Client: The target is a glycosyl transferase family 1 domain-containing protein from Sphingomonadaceae. Its site spans helices and loops, mixing hydrophobic side chains with many arginines.

Target sequence: MVSDGGAGTGVGQFARTLIAALQDVEIHPAILEDGGPVLRRSRIGKLLAAARPWRRHATVTAGGFLVRDVFREAQVFFDIHKRPMPIALPGPPGIMHWTYPLPLRVTGWRNLYTVHDVLPLDPTIPSPVNGPRLRRLLDALRASGAEFATVSEAARVQIVARMGWPAETVTGCHQAIDVAGADTGPLPGDLRQGEYLLYVGAVEARKNLHRLLDAYRASGITTPLVISGPDGLDAAGIDAHIAATPGAVRLGLQPRGRVLQLIAGARALVFVSLAEGFGLPVAEAMALGTPVLAGDVAALAEVADGAALLVDPLDLAALRTGLIAIDGDAALRDRLARLGRQRAQHFAFGPYARRLLSLYGMA

Starting 76-residue minibinder: SKKKRLKILQKILYYVLYAPDLDDEDLEDYFDELDDYFEDEEEVKKLYEKAMEKMKDDPEIQEELKELKKYFLDDD

The two are predicted to dock like this:
Amino acid sequence: MVSDGGAGTGVGQFARTLIAALQDVEIHPAILEDGGPVLRRSRIGKLLAAARPWRRHATVTAGGFLVRDVFREAQVFFDIHKRPMPIALPGPPGIMHWTYPLPLRVTGWRNLYTVHDVLPLDPTIPSPVNGPRLRRLLDALRASGAEFATVSEAARVQIVARMGWPAETVTGCHQAIDVAGADTGPLPGDLRQGEYLLYVGAVEARKNLHRLLDAYRASGITTPLVISGPDGLDAAGIDAHIAATPGAVRLGLQPRGRVLQLIAGARALVFVSLAEGFGLPVAEAMALGTPVLAGDVAALAEVADGAALLVDPLDLAALRTGLIAIDGDAALRDRLARLGRQRAQHFAFGPYARRLLSLYGMA
Amino acid sequence: SKKKRLKILQKILYYVLYAPDLDDEDLEDYFDELDDYFEDEEEVKKLYEKAMEKMKDDPEIQEELKELKKYFLDDD
């Protein structure tokens, strides 16, 4: 029996593809849901509910299990008790796969946590995530007997190094890519098929957007550069830079189907982040046959596996040259698109389901 | 251990008594600062009695406090 502990913002696609891959091999995981807040509780009442030291008992639902207010209470429970909040599920013990680290565990089950990255532990990288608290959480989960997975070998190496854990503590498991459901019809605004460069992701400094914009300006490229995604850290400064860069255009947060349409219609995806756990947009572009210019960092190089143009993301001249090449060299783009489609087969649901079964010890 | 349980109950009781207007993201620092105040079981019992008196008009909160006391203080 497998249950999903819920999804954070960037984790929702991981959880959906995990469930879909298991269903593709006729495994139907039960899902753990948050039943939402208990109304009427005062601030003190909410604290006391979270402070209870005993197991929370789940209610059985058609799709799995439900615990009221479980994700909020778990965080406060962890702040008080310094251990994961225990949950009891009815039925025989199984595997609980938590799609991200959170201070929850199912008593008597195998508890497996996917750690996507530990970038918040790097003090040189600004993050909305509290790094010291993340470290305390991961250590507390390990002390409780947790198993750990991650999304790439690059991420696995960083996690064990940053945490000071034995190398075997974390298992790498490449995720699947689901590119079904792209919107049909006209592209947004004045965008035309194959006539724009695209960045997809949160608009924040870690994504190296200031340096990308400088390189784009210096390149002399007339092809529009489209930047699509929600605000992240330093979004206002990046927006000002976009406004000062002729040819650069910002689209805000877009629905999934529109994001896939934008990727499929782009001349190239440009994704020159300074650090990543996986780089989902790179894998999505490869699956959609869109050529990729990526930063030459361990996770992106691993995902691309030779199917992307890699450049040193800190080298402005290399970024500029890479932009000129990906924009202007149709033979390069055709080769990268072909290699990308071939590489993307590794991220299909079938191969992913086999990796998951091996991860669960069910192969 | 009994000592760890008493420290946890003390943190809960301090929150009840002083009702700080903190968002959830500030609670970890608040509770960590309280670790230095632990004295002994008798001080925790005094805090419990103060908390019960403060919440005398809230029977739901009083029942929750009684159950926590039973677990953290009375459990032998």
């Amino acid at each position: 029996m497998v249950s999903d502990g819920g999804a954070g913002t960037g984790v929702g696609q991981f959880a959906r593809t995990l469930i879909a891959a298991l269903q593709d091999v006729e495994i139907h995981p039960a899902i753990l849901e948050d039943g939402g807040p208990v109304l009427r509780r005062s601030r003190i009442g909410k604290l006391l509910a979270a402070a209870r030291p005993w197991r929370r008992h789940a209610t059985v639902t058609a799709g799995g299990f439900l615990v009221r207010d479980v994700f909020r209470e778990a965080q406060v429970f962890f702040d008080i008790h310094k251990r994961p909040m225990p949950i009891a599920l009815p039925g025989p013990p199984g595997i609980m796969h938590w799609t991200y680290p959170l201070p929850l565990r199912v008593t008597g089950w195998r508890n497996l946590y996917t750690v996507h990255d530990v970038l918040p532990l790097d003090p040189t990288i600004p993050s909305p995530v509290n790094g010291p608290r993340l470290r305390r959480l991961l250590d507390a989960l390990r002390a409780s007997g947790a198993e750990f997975a991650t999304v790439s070998e690059a991420a696995r190496v960083q996690i064990v190094a940053r945490m000071g854990w034995p190398a075997e503590t974390v298992t790498g498991c490449h995720q699947a890519i689901d590119v079904a459901g792209a919107d049909t019809g006209p592209l947004p605004g004045d965008l035309r098929q194959g006539e724009y460069l695209l960045y997809v992701g949160a608009v924040e400094a870690r994504k190296n957007l200031h340096r990308l914009l400088d390189a784009y300006r210096a390149s002399g490229i007339t092809t529009p550069l489209v930047i699509s995604g929600p605000d992240g850290l330093d979004a206002a400064g990046i927006d000002a830079h976009i406004a000062a860069t002729p040819g650069a255009v910002r689209l805000g947060l877009q629905p999934r189907g529109r994001v896939l349409q934008l990727i499929a219609g782009a001349r190239a995806l440009v994704f020159v982040s300074l650090a990543e756990g996986f780089g989902l947009p790179v894998a999505e572009a490869m699956a959609l046959g869109t050529p990729v210019l990526a930063g030459d960092v361990a996770a992106l190089a691993e995902v691309a596996d030779g199917a992307a143009l890699l450049v040193d993301p800190l080298d402005l001249a290399a970024l500029r040259t890479g932009l000129i090449a990906i924009d202007g060299d149709a033979a390069l783009r055709d080769r990268l698109a072909r290699l990308g489609r071939q590489r993307a087969q590794h991220f299909a649901f079938g191969p992913y389901a086999r990796r998951l079964l091996s991860l669960y010890g069910m192969a | 251990s009994k000592k760890k349980r008493l420290k946890i109950l003390q943190k809960i009781l301090y929150y009840v008594l002083y009702a700080p207007d903190l968002d959830d993201e500030d609670l970890e620092d608040y509770f960590d600062e309280l670790d230095d105040y632990f004295e002994d079981e008798e001080e925790v019992k005094k805090l419990y009695e103060k908390a019960m008196e403060k919440m005398k008009d809230d029977p739901e909160i009083q029942e929750e406090l009684k159950e926590l006391k039973k677990y953290f203080l009375d459990d032998d």

Consultant: All structures and binding outcomes here are computed predictions, not measurements. Each mutant is compared with the template, the best design so far.

Client: Binder D21 grazes target R43 from a loop, and M55 in helix 3 touches target I44. Is the D21S, M55L mutant predicted to bind more strongly?

Consultant: Yes, stronger in the prediction, so it becomes the template. Both positions keep their contacts, and binder L68 gains target A51. Leucine may fit I44 more snugly, but neither substitution is isolated.

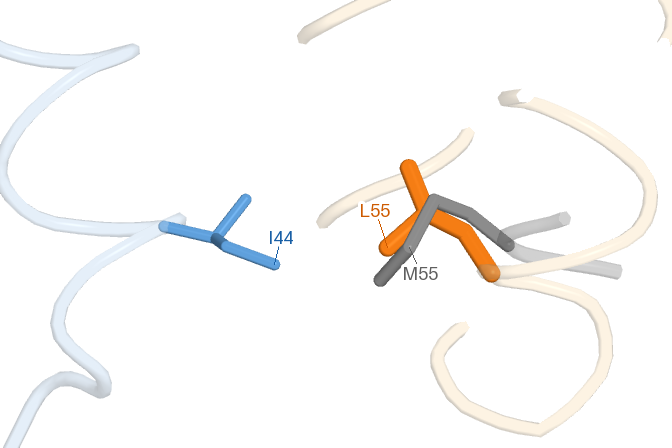
M55L beside target I44, with the old side chain gray, the new orange and the target blue. In every panel, a dashed line is a polar contact in that particular model; a bond that most other predictions lack is treated as absent in the text.

Client: Binder E28 in helix 2 pairs with target R133 and R136 near the like-charged D79, while L55 touches target I44. Any predicted benefit from E28D with L55P?

Consultant: None. It's a large predicted liability. D28 remains near D79, and P55 has no steady target contact. Proline may also disrupt helix 3.

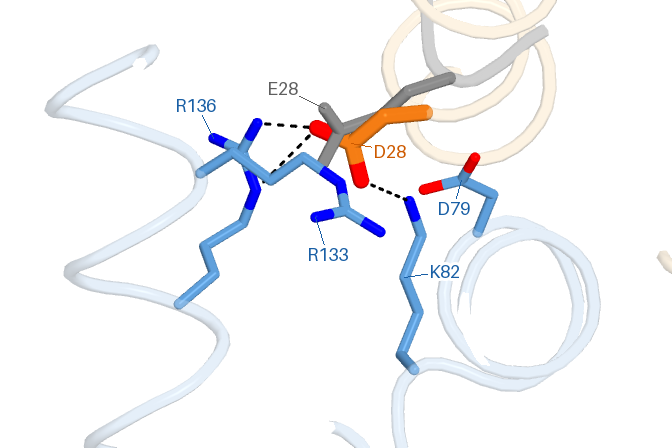
E28D with target D79, K82, R133 and R136.

Client: F31 in helix 2 rests against target L47, D79 and I80, and L68 in helix 4 against target L48, A51 and R52. Do F31M and L68V impair predicted binding?

Consultant: Yes, predicted binding is severely impaired. M31 only skims its partners, and V68 just brushes L48. Both probably fill their spaces too loosely.

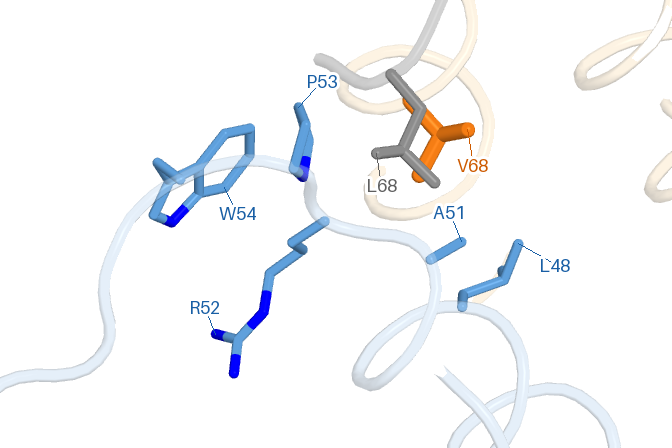
L68V with target L48, A51 and R52.

Client: Y15 in helix 1 touches target I44 and L47, and binder E28 still sits by target D79, R133 and R136. Quick check on Y15F with E28Y: gain, loss, or wash?

Consultant: A predicted gain, and both enter the template. F15 keeps the same partners. Y28 lies against target F78, D79, K82, R133 and R136, hydrogen-bonding to R136. Broader contact and relief from D79's repulsion plausibly help, though Y15F may contribute.

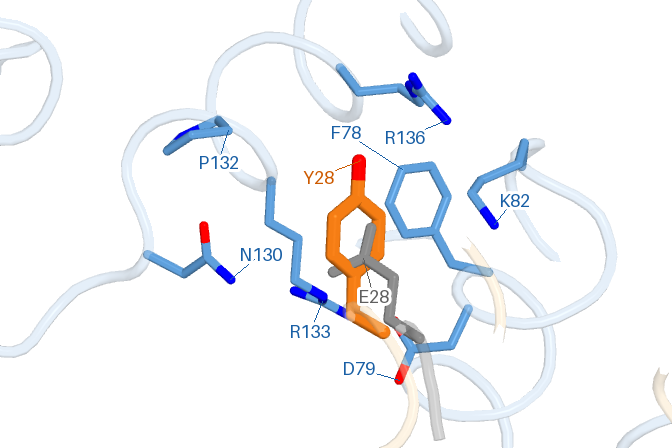
E28Y with target F78, D79, K82, R133 and R136.

Client: F72 in helix 4 contacts target P53 and H81, and F31 covers target L47, D79 and I80. With F31E and F72W, should we expect improvement?

Consultant: No, expect a steep decline. The binder cannot be placed reliably, so new contacts are unknown. Burying glutamate beside D79 is a likely problem, and tryptophan may be too bulky.

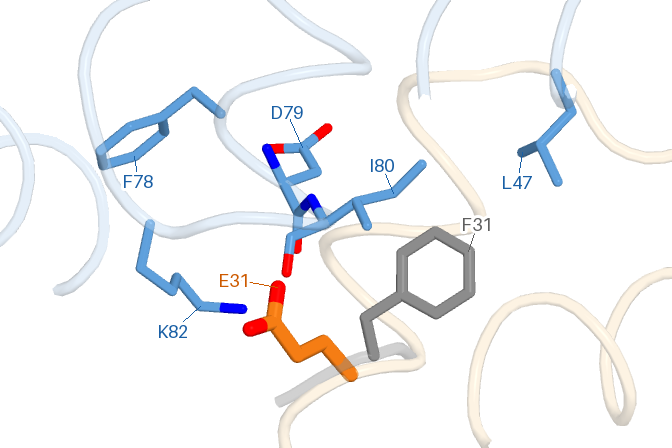
F31E laid onto the template's pose, near target L47, D79 and I80.

Client: Binder loop residue L22 brushes target R43, and E64 in helix 4 forms a salt bridge with target R41. Is the L22A, E64D mutant a stronger predicted binder?

Consultant: No, it's predicted to be far weaker. A22 still brushes R43, while D64 turns to target R40 and L48. Binder F15, V16 and P20 all lose target I44, suggesting a shift that loosens hydrophobic contact.

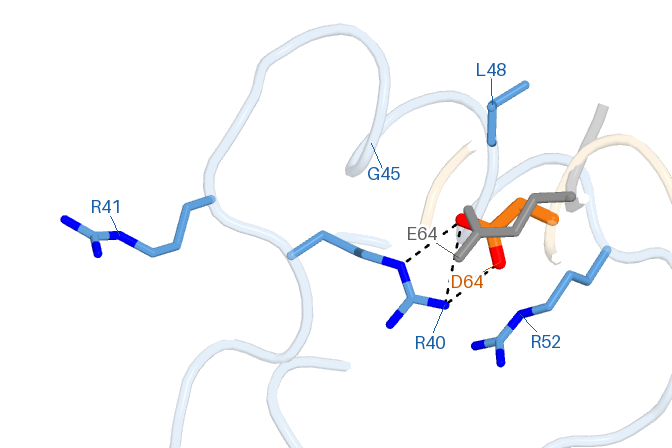
E64D with target R40, R41 and L48.

Client: Binder loop residue D23 grazes target R43, and Y28 hydrogen-bonds to target R136. Any predicted benefit from D23E with Y28F?

Consultant: No benefit or harm is predicted, so the template stays. E23 forms a salt bridge with R43, and F28 keeps the ring's contacts without the hydrogen bond. The ring seems to matter more than the hydroxyl, unless the substitutions offset each other.

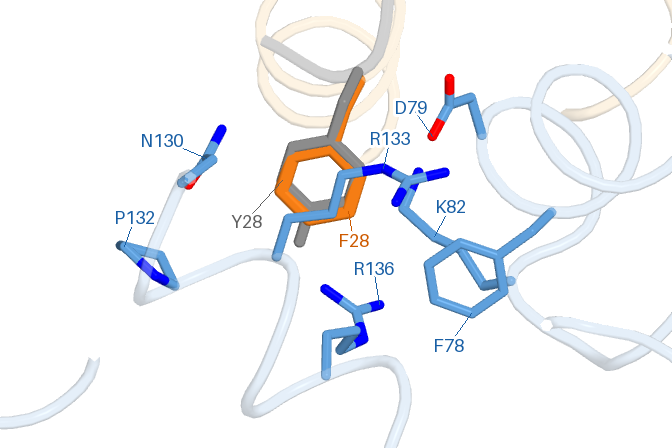
Y28F with target F78, D79, K82, R133 and R136.

Client: L65 in helix 4 touches target L48, and F31 spans target L47, D79 and I80. Do F31L and L65F impair modelled binding?

Consultant: Yes, modelled binding falls sharply. L31 no longer reaches L47, F65 stays on L48, and binder D24 loses its salt bridge with target R72. Leucine may underfill one spot while phenylalanine crowds the other.

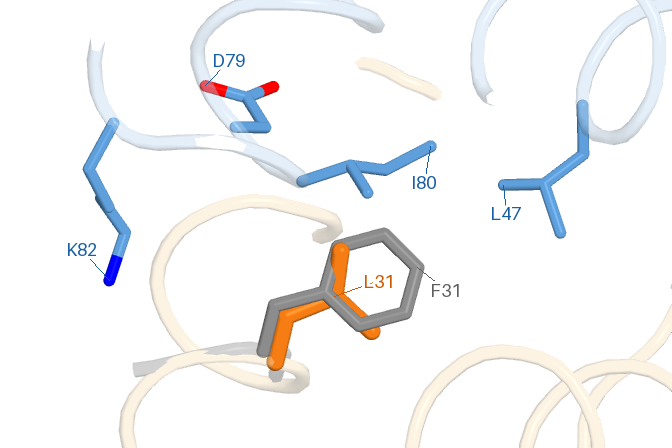
F31L with target L47, D79 and I80.

Client: I61 in helix 4 skims target S42, I44, G45 and L48, as L22 does target R43. L22D with I61M: gain, loss, or wash?

Consultant: A large predicted loss. D22 makes a backbone hydrogen bond with R43, and M61 settles against I44 and L48. However, binder V16 and P20 lose I44, so the new contacts may come at the expense of better ones.

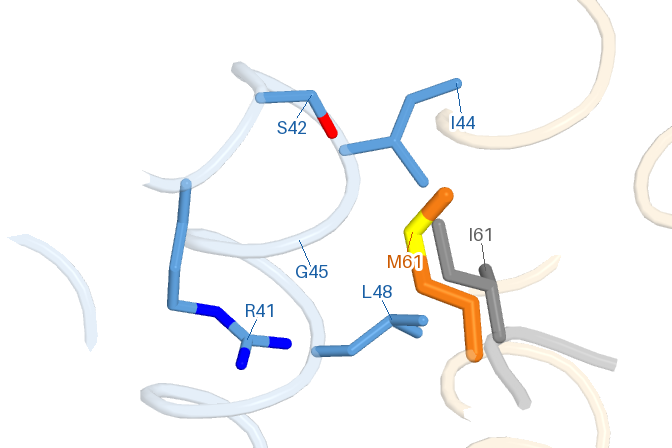
I61M with target S42, I44, G45 and L48.

Client: In helix 1, I8 touches target H81, and K11 hydrogen-bonds to target I80's backbone, near the like-charged K82. Should we expect I8L with K11W to improve the binder?

Consultant: No, expect a marked decline. L8 moves to I80, and W11 finds no lasting contact. The lysine's hydrogen bond may be worth more than its repulsion costs.

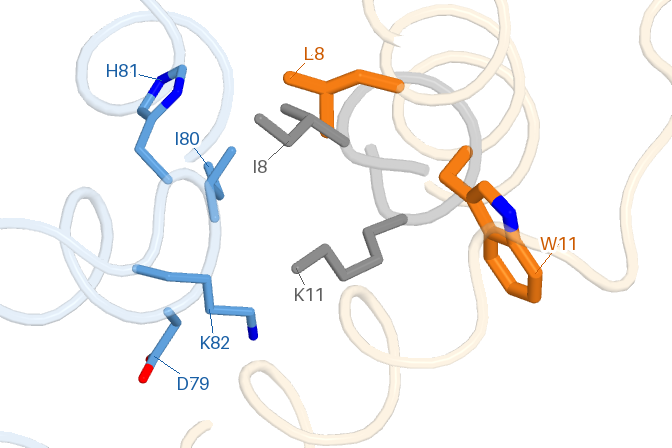
I8L and K11W with target I80, H81 and K82.

Client: Binder loop residue P20 leans on target I44, and E67 in helix 4 on target W54. Is the P20Q, E67Y mutant predicted to be stronger?

Consultant: No, much weaker as modelled. Both keep their partners, and Q20 adds a backbone hydrogen bond with target R43, but binder V16, D24 and L27 lose contacts. Proline perhaps holds the loop in a useful shape.

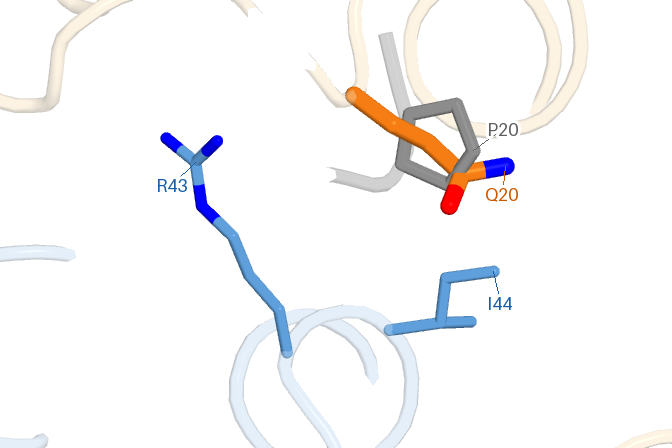
P20Q with target R43 and I44.

Client: Binder E64 pairs with target R41, and L65 touches target L48. Any predicted benefit from E64K with L65M?

Consultant: None. It's a serious predicted liability, with no dependable bound arrangement to inspect. Lysine facing R41 plausibly turns attraction into repulsion, though methionine's share is unknown.

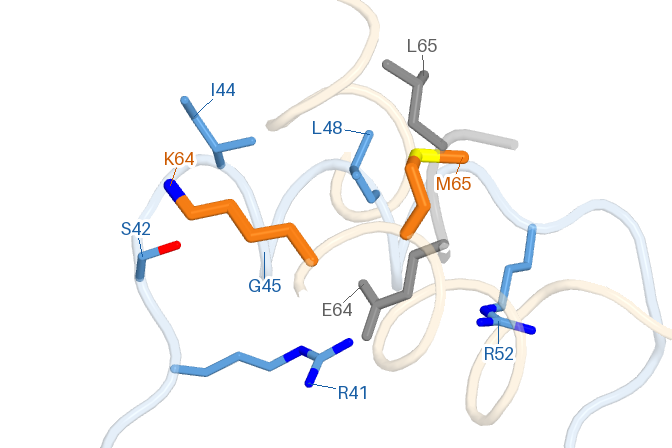
E64K and L65M laid onto the template's pose, near target R41 and L48.

Client: Binder Y28 spreads over target F78, D79, K82, R133 and R136, while L65 meets target L48. Do Y28M and L65F impair predicted binding?

Consultant: Yes, heavily in the prediction. M28 retains only the arginines, suggesting that a flexible chain cannot replace the ring. F65 keeps L48, but binder F72 loses target P53, as in the earlier L65F mutant, so either substitution could be responsible.

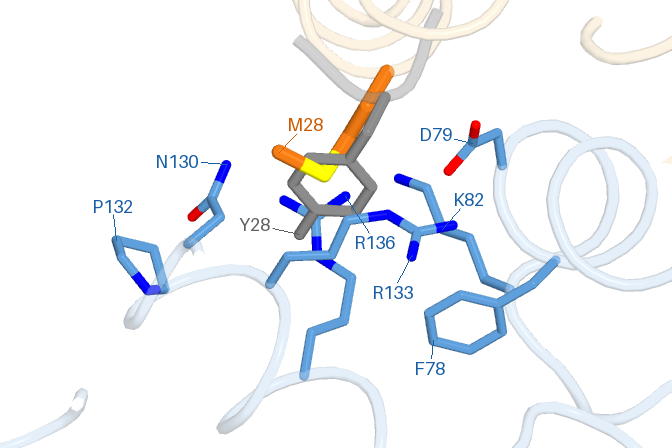
Y28M with target F78, D79, K82, R133 and R136.

Client: Y71 in helix 4 lies against target P53 and W54, and E64 bridges to target R41. E64Q with Y71F: gain, loss, or wash?

Consultant: A predicted loss. Q64 touches target L48 in place of the salt bridge, and F71 keeps only P53. Losing either the charge pair or W54 could explain it.

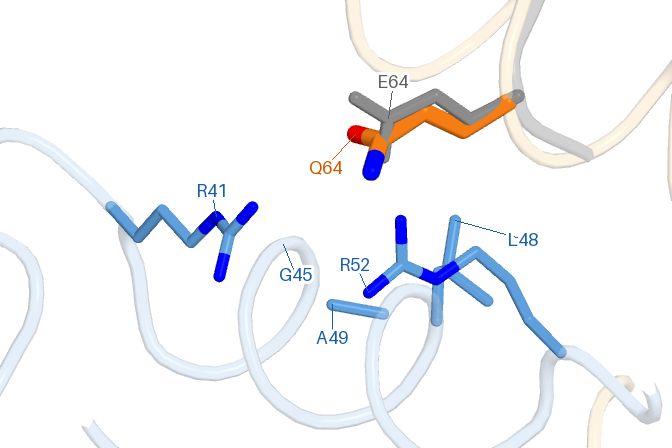
E64Q with target R41 and L48.

Client: Binder L22 lightly touches target R43, and Y71 covers target P53 and W54. If we introduce L22V and Y71E, should we expect improvement?

Consultant: No, expect a large decline. V22 gains a backbone hydrogen bond with R43, and E71 keeps both partners, but binder K11 loses its hydrogen bond and F15 loses target I44. Glutamate probably suits the P53 and W54 rings poorly.

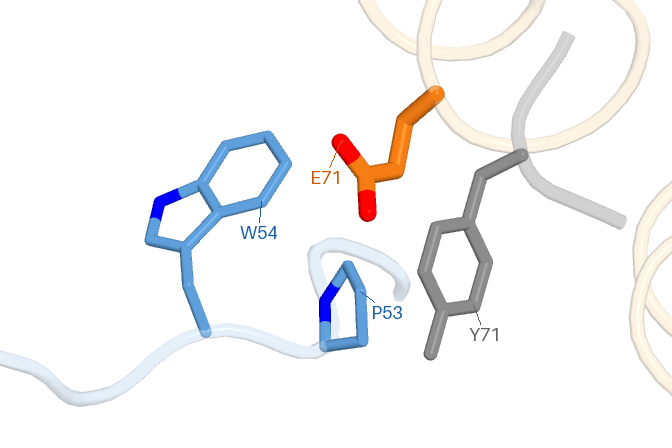
Y71E with target P53 and W54.

Client: Binder F72 meets target P53 and H81, and E64 pairs with target R41. Is the E64K, F72Q mutant a stronger predicted binder?

Consultant: No, it's predicted to be far weaker, and its placement is uncertain. That echoes the other E64K mutant and fits charge repulsion, although removing the F72 ring may also hurt.

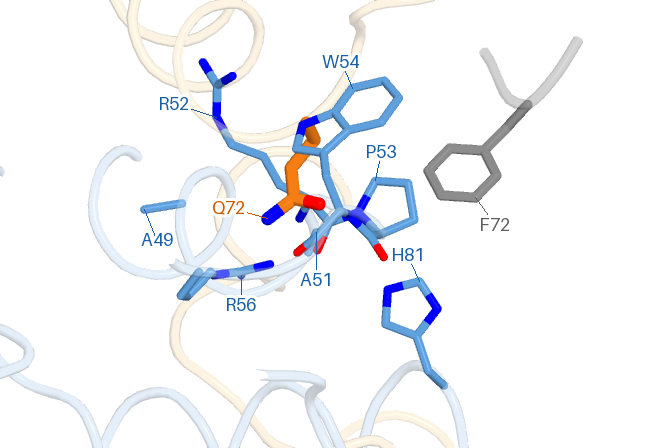
F72Q laid onto the template's pose, near target P53 and H81.

Client: Which design comes out best overall?

Consultant: The one carrying Y15F, D21S, E28Y and M55L. It is predicted to bind far better than the start, with a confidently modelled interface.

Final sequence: SKKKRLKILQKILYFVLYAPSLDDEDLYDYFDELDDYFEDEEEVKKLYEKAMEKLKDDPEIQEELKELKKYFLDDD

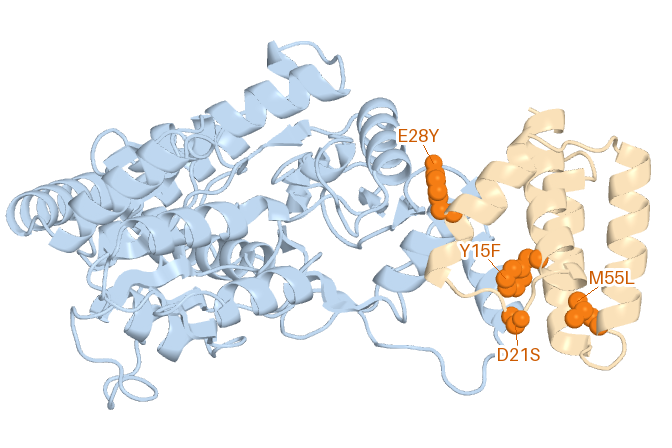
The final complex, with the target pale blue, the binder pale orange and side chains that differ from the start as orange spheres.

Client: What does this target want from a binder?

Consultant: The predictions favor close hydrophobic coverage: binder F15, V16, P20 and L55 around target I44, F31 on target L47 and I80, leucines 65 and 68 on target L48, and Y71 and F72 around target P53. At binder position 28, they favor an aromatic ring over an acid beside target D79. Polar links complete the interface, from binder D24 and E64 to target R72 and R41, and from K11 to target I80's backbone.

Because the substitutions come in pairs, individual effects remain inferences. Still, the predictions argue against shrinking binder positions 31 or 68, putting acids at 31 or 71, lysine at 64, phenylalanine at 65 or proline at 55, and against trading established contacts for new ones at the edge.